User: The surface this nanobody covers is a patch of helices and loops on a DUF2249 domain-containing protein from a Gammaproteobacteria bacterium.

The target sequence is: MNKRHLDVRGLEAPEPLEKILGELDSLKTDQQLEVTHWREPLLLYPVLEKKGWQHSTEYDEKTRVYLIRIWKGSL

The starting binder is: EVQLVESGGGLVQPGRSLTLSCAASGFTVSDYYMGWYRQAPGKQRELVAAIADDAIEYADSVKGRFTISRDNAKNSIYLQMNSLRPEDTALYYCAALGVLTNYRTYWGQGTQVTVSS

Modelled complex:
């Protein structure tokens, strides 16, 4: 219930960013969005900051994917 | 009505420079996630450079050679392309993403850049 998953691998730029931002519009304060991406979405971070979203990014060397977690406030 | 009009493309020799311009109307460029994208025949469209208020991102293949900039007074963005290579040949698009509005991407018509001897 507290996590929502979005896989944007294989999508043409800028579709990954569009989908992430669209999902955040419906994300509740007790929810976390987990995003799987081929590359680190550096331009996402300033938008998250402006909208008051928290985020963290991990890189899995074995699968070569980035996992970006986004949430509101201090979960 | 949102419009994006690209200009500045052309045929140039390897190692030369071009400046692309994108004039925006119907919106303010600082309210949008602005960027340059390119597509070569038979390839997937890729990000070249993008600018948000606090960040600039470049594709790895153009870092150190290309520079994106924004002129809020002219409601425009630019792409300075230096040290051009044949693999930079593509149709270059200006795009705007409404980060505080509808999250839609608006595209220009594109301007062709051809790098050949």
């Amino acid at each position: 219930m507290n996590k929502r998953h979005l896989d944007v691998r294989g999508l043409e730029a800028p579709e990954p960013l569009e989908k992430i931002l669209g999902e955040l519009d419906s994300l509740k304060t007790d929810q976390q969005l987990e995003v799987t991406h081929w590359r680190e979405p550096l331009l996402l971070y300033p938008v998250l900051e402006k909208k008051g979203w928290q985020h963290s990014t991990e890189y899995d060397e074995k699968t070569r994917v980035y996992l970006i977690r986004i949430w509101k406030g201090s979960l | 009505e949102v419009q994006l009009v690209e200009s500045g493309g052309g045929l140039v020799q390897p190692g030369r420079s071009l400046t692309l311009s994108c004039a925006a109307s119907g919106f303010t460029v600082s309210d949008y996630y602005m960027g340059w994208y390119r597509q070569a025949p038979g390839k997937q469209r890729e990000l070249v450079a993008a600018i948000a208020d606090d960040a600039i991102e470049y594709a790895d293949s153009v870092k150190g050679r290309f520079t994106i900039s924004r002129d809020n007074a002219k409601n425009s963005i630019y792409l300075q392309m230096n040290s051009l290579r044949p693999e930079d040949t593509a149709l270059y698009y200006c795009a705007a993403l409404g980060v505080l509005t509808n999250y839609r991407t608006y595209w220009g018509q594109g301007t062709q850049v051809t790098v050949s001897s």

What is that surface like?

Reply: The target's helices supply nonpolar residues such as Leu17, Leu21, Leu43, Pro46 and Val47, along with acidic Glu18 and Asp25 and basic Lys50 and Lys51. Its loops add Ala13, Pro14 and Arg39. All structures and outcomes here are computed, not measured. Numbering runs sequentially along each chain, with no antibody scheme.

User: The starting binder is the running best for the first round. What does tryptophan in place of its Val99 do?

Reply: The calculation is indifferent, so valine stays. The starting binder cannot be placed reliably on the target. Tryptophan at this CDR3 position lies against the target's Val47, Lys50 and Lys51, but those contacts bring no overall advantage.

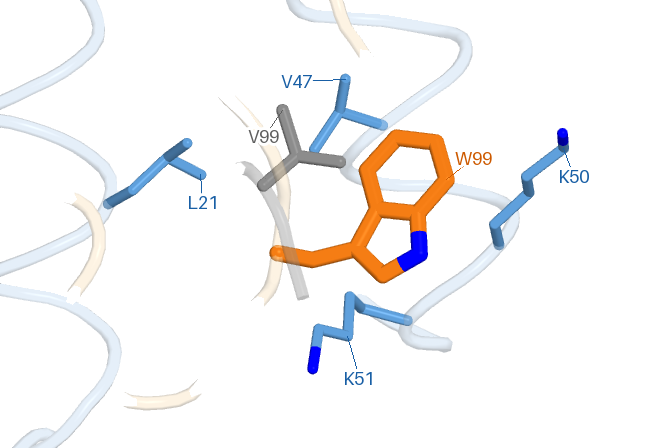
Tryptophan (orange) in place of the binder's Val99 (gray), with target Leu21, Val47, Lys50 and Lys51 in blue. Each close-up shows one of several predicted models, with close polar atoms joined by dashes; only those that persist from model to model count as bonds in the text.

User: What about proline in place of Asp53, in CDR2?

Reply: That is computed to be unfavorable and is dropped. The binder's placement is uncertain with either residue, so contacts offer no explanation. Proline may restrict the loop's backbone awkwardly.

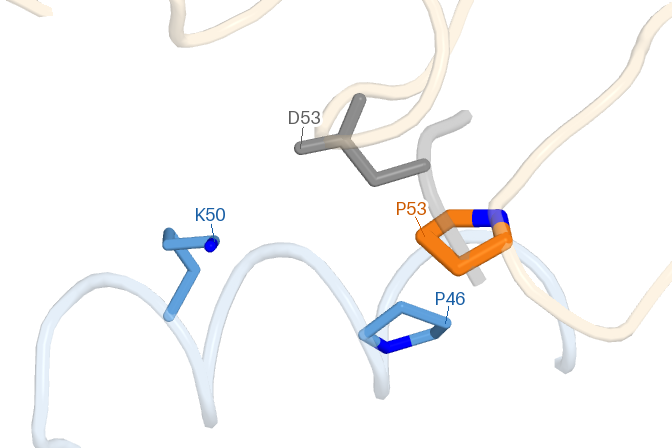
Proline in place of Asp53, with target Pro46 and Lys50.

User: And aspartate in place of Gly98, in CDR3?

Reply: The calculation favors it, and it becomes the running best. The binder now has a defined placement, although Asp98 makes no consistent contact with the target. Glycine is very flexible, so replacing it may steady the loop.

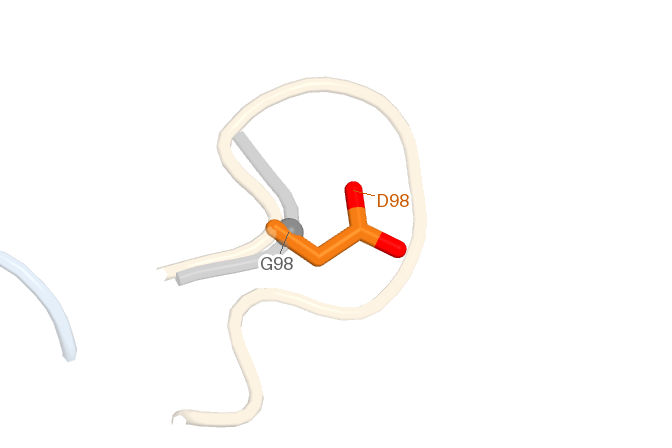
Aspartate in place of Gly98, with no target residue near enough to show.

User: How does asparagine in place of Tyr103 fare?

Reply: The design is less likely to bind, by the model, so tyrosine stays. This CDR3 tyrosine rests on the target's Leu21, Gly22 and Asp25 and hydrogen-bonds to that aspartate. With asparagine, the binder's placement becomes uncertain again, perhaps because a small amide cannot cover the helix as the ring does.

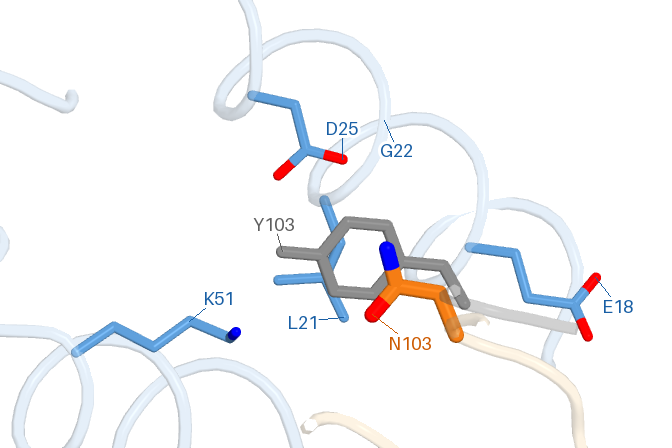
Asparagine in place of Tyr103, with target Leu21, Gly22 and Asp25.

User: What happens with alanine in place of Asp53?

Reply: It is computed to be neutral, and the running best stands. Aspartate forms a salt bridge with the target's Lys50, whereas alanine only grazes that lysine and Pro46. The bridge seems to add little, as is common for charge pairs exposed to water.

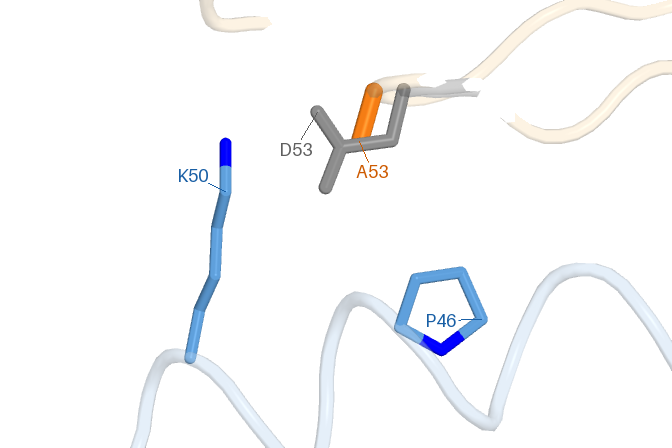
Alanine in place of Asp53, with target Pro46 and Lys50.

User: And valine in place of Ala52, next door in CDR2?

Reply: This substitution is computed to be favorable and joins Asp98 in the running best. Both side chains touch the target's Leu43, but branched valine offers more nonpolar surface and probably fits more snugly. The binder's Tyr33 also gains contact with target Pro14.

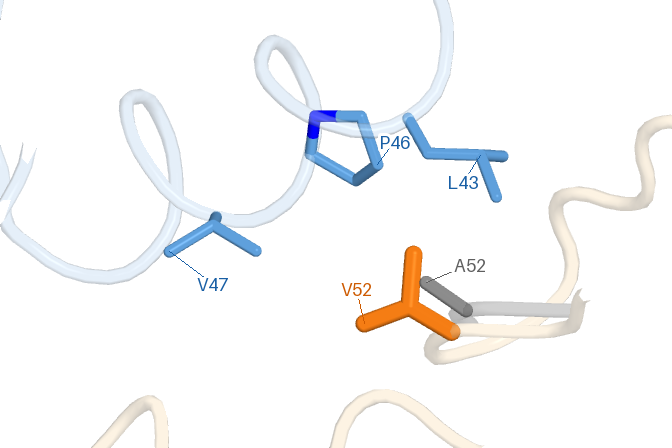
Valine in place of Ala52, with target Leu43, Pro46 and Val47.

User: What does tryptophan in place of Glu57 do?

Reply: The calculation disfavors it, so glutamate remains. Either residue at this CDR2 position meets the target's Leu43, but with tryptophan the binder's Tyr33 and Trp107 both lose target Pro14. The bulky ring may nudge the binder away from that loop.

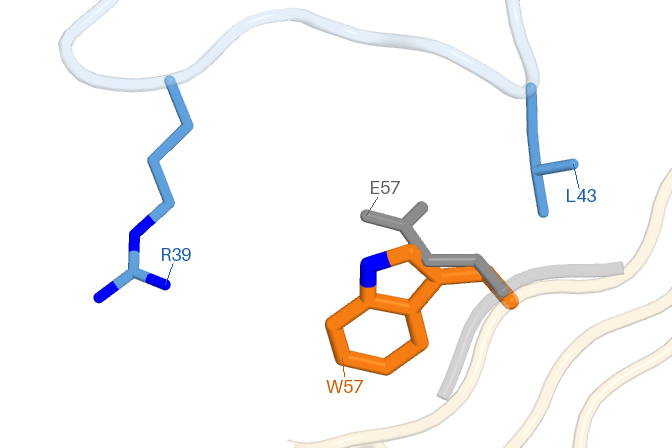
Tryptophan in place of Glu57, with target Arg39 and Leu43.

User: How about tryptophan in place of Tyr32, in CDR1?

Reply: By the model, this design is more likely to bind, and Trp32 is carried forward with Val52 and Asp98. Neither ring keeps in contact with the target, so the effect is presumably indirect. The binder's Val52 now reaches target Pro46, while its Trp107 leaves target Pro14, suggesting a shift in how it sits.

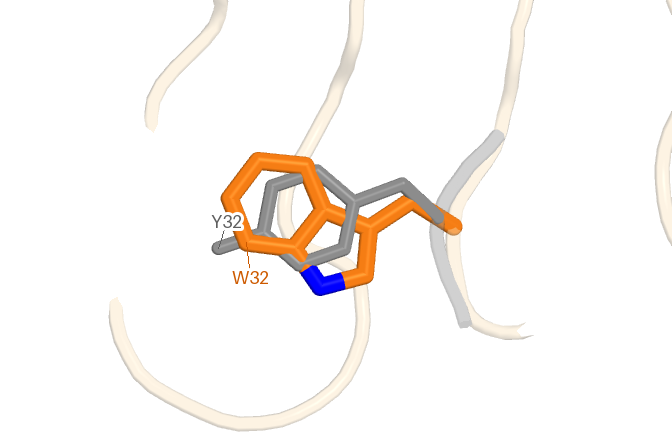
Tryptophan in place of Tyr32, with no target residue near enough to show.

User: What comes of tyrosine in place of Asp53?

Reply: The design is about as likely to bind, by the model, and aspartate stays. Aspartate now touches the target's Pro46 and pairs with Lys50. Tyrosine gives up the salt bridge and spreads over target Pro46, Val47 and Lys50, while the binder's Val52 trades Pro46 for Val47. These changes appear to balance.

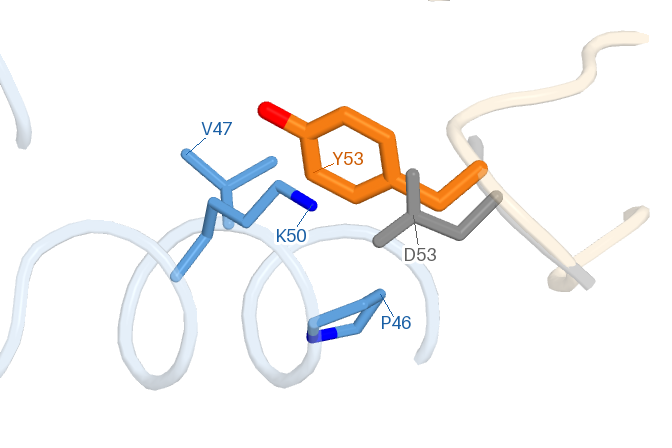
Tyrosine in place of Asp53, with target Pro46, Val47 and Lys50.

User: And aspartate in place of Glu57?

Reply: The calculation has no real preference, so glutamate is retained. In the running best it forms a salt bridge with the target's Arg39 and leans on Leu43. Aspartate does both despite being one carbon shorter.

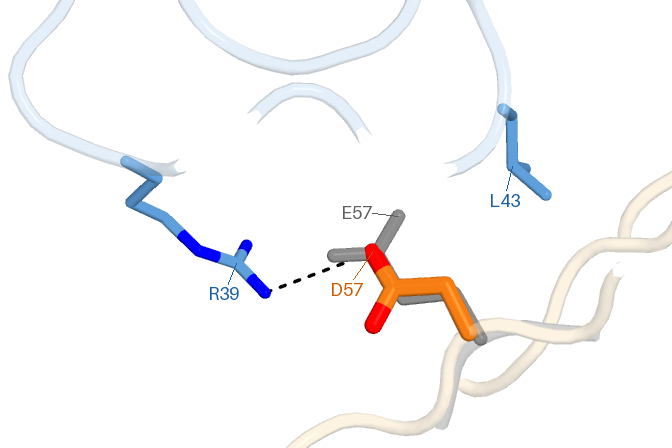
Aspartate in place of Glu57, with target Arg39 and Leu43.

User: How does the round with valine in place of Tyr103 go?

Reply: It is strongly disfavored by the calculation and is discarded. Valine keeps none of tyrosine's contacts with the target's Leu21, Gly22 and Asp25. The binder's Leu97 also loses target Glu18, and its Thr105 loses target Pro14. New contacts from binder Leu47 to target Ala13, and from binder Asn102 to target Leu21 and the Glu18 backbone, do not compensate. Together with the asparagine result, this suggests that the site needs tyrosine's reach, its hydroxyl, or both.

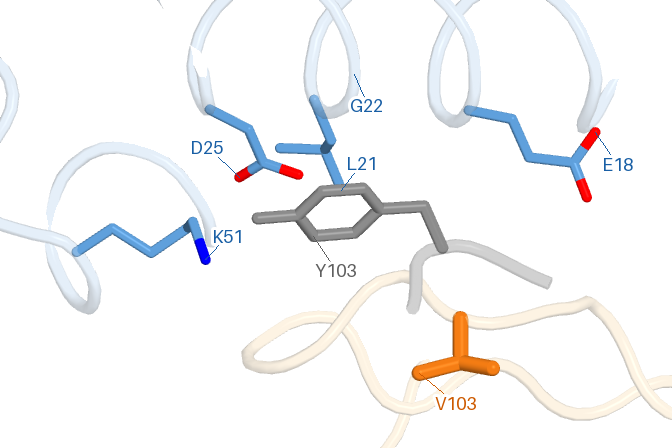
Valine in place of Tyr103, with target Glu18, Leu21, Gly22 and Asp25.

User: What about glutamate in place of Asp31, in CDR1?

Reply: That is computed to make little difference and is not adopted. Both acids only brush the target's Lys50, so the extra length creates no firm interaction.

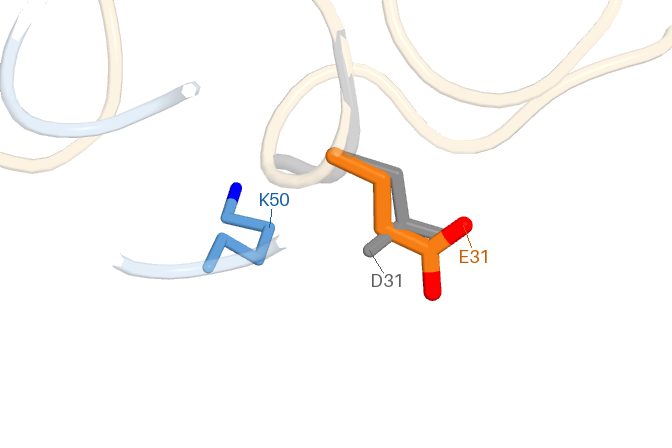
Glutamate in place of Asp31, with target Lys50.

User: And leucine in place of Val52?

Reply: Leucine is computed to be unfavorable, so valine stays. Valine sits against the target's Leu43 and Pro46, and leucine against Leu43 and Val47. The binder's Ala55 takes over from its Glu57 in touching Leu43, and its Val99 loses a backbone hydrogen bond to target Lys51. The longer side chain may crowd this spot and displace other parts of the interface.

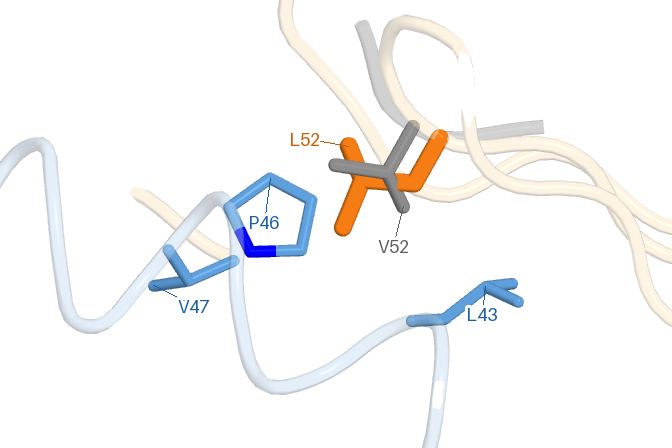
Leucine in place of Val52, with target Leu43, Pro46 and Val47.

User: What does valine in place of Asp53 do?

Reply: It is neither favored nor disfavored by the calculation, leaving the running best unchanged. Valine keeps the contact with target Pro46 but loses the bridge to Lys50, and the binder's Val52 moves from target Pro46 to Val47. Again, the charge seems dispensable.

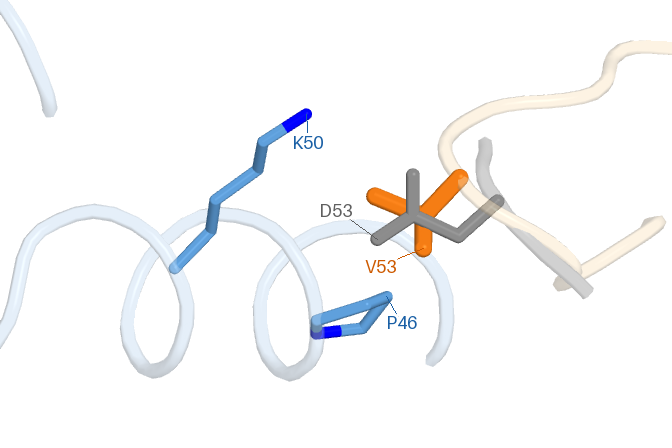
Valine in place of Asp53, with target Pro46 and Lys50.

User: How about alanine in place of Val52?

Reply: The design is far less likely to bind, by the model, and valine is kept. This return to the starting residue preserves contact with the target's Leu43 but gives up Pro46. The binder's Tyr37 also loses its hydrogen bond to the backbone of target Ala13, although binder Leu47 and Trp107 pick up target Ala13 and Pro14, respectively. Alanine appears too small here, much as leucine appears too large.

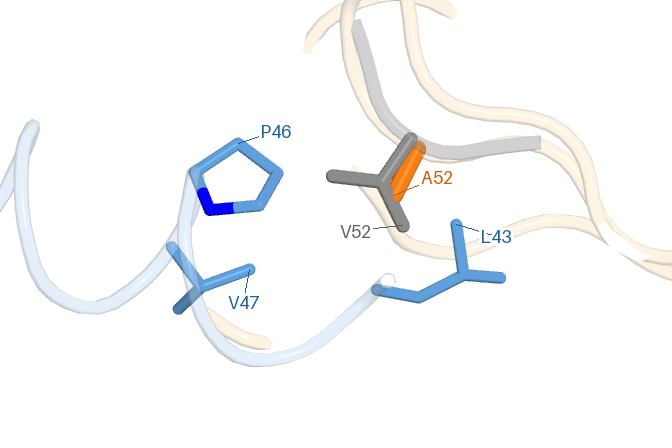
Alanine in place of Val52, with target Leu43, Pro46 and Val47.

User: What happens with isoleucine in place of Leu97, in CDR3?

Reply: The calculation disfavors it, so leucine remains. Leucine lies against the target's Leu17 and Glu18, whereas isoleucine meets Pro14 instead. The binder's Tyr33 loses that proline, and hydrogen bonds from binder Tyr37 to target Ala13 and from binder Val99 to target Lys51 disappear. Binder Tyr103 and Trp107 gain target Lys51 and Pro14, respectively, without making up the loss. Since the two residues are isomers, the position of the branch is probably what matters.

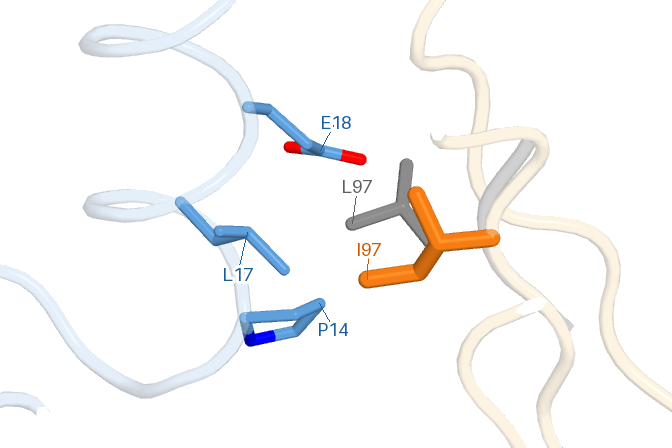
Isoleucine in place of Leu97, with target Pro14, Leu17 and Glu18.

User: And isoleucine in place of Glu57?

Reply: It is computed to be roughly neutral, so glutamate stays. Isoleucine gives up the salt bridge to the target's Arg39, keeps Leu43 and adds Leu42. The extra nonpolar contact may offset the lost charge pair.

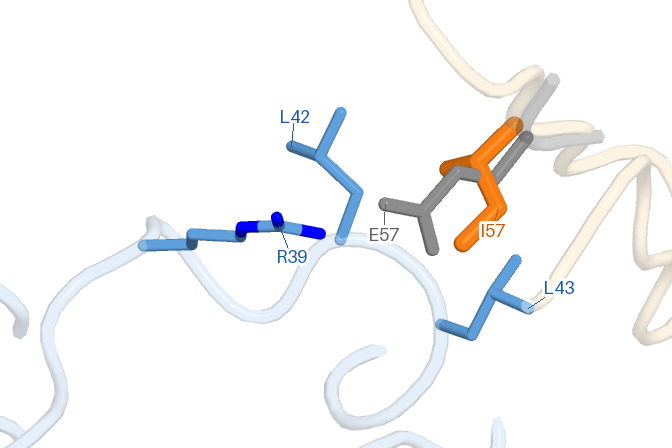
Isoleucine in place of Glu57, with target Arg39, Leu42 and Leu43.

User: Which design comes out best overall?

Reply: It carries tryptophan in place of Tyr32, valine in place of Ala52 and aspartate in place of Gly98. By the model, it is far more likely to bind than the starting binder, and its interface is predicted with confidence.

Its sequence is: EVQLVESGGGLVQPGRSLTLSCAASGFTVSDWYMGWYRQAPGKQRELVAAIVDDAIEYADSVKGRFTISRDNAKNSIYLQMNSLRPEDTALYYCAALDVLTNYRTYWGQGTQVTVSS

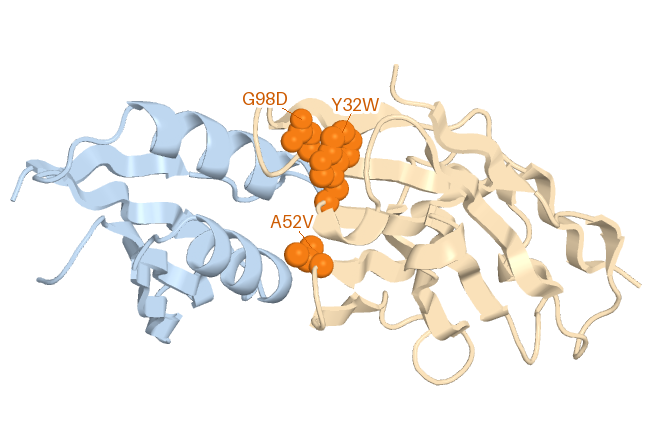
The whole final complex, with the target pale blue, the binder pale orange and the substituted side chains as orange spheres.

User: What does this target want from a binder?

Reply: The predictions favor well-fitted nonpolar contacts supported by hydrogen bonds. On the binder, that means tyrosine at 103 against target Leu21, Gly22 and Asp25, leucine at 97 against target Leu17 and Glu18, and a medium-sized valine at 52 against target Leu43 and Pro46. They also favor Asp98 and Trp32, which seem to help indirectly.

The modelled interface also includes binder positions whose importance these rounds leave largely untested. Tyr33 and framework Tyr37 cover the target's loop around Pro14, the backbones of Val99 and Leu100 hydrogen-bond to target Lys51, and Thr105 hydrogen-bonds to target Glu18.

The salt bridges each look optional, since binder position 53 tolerates alanine, valine or tyrosine, and 57 tolerates isoleucine as well as either acid. The predictions argue against proline at 53, tryptophan at 57, leucine at 52, isoleucine at 97 and asparagine at 103, and most strongly against valine at 103 or a return to alanine at 52.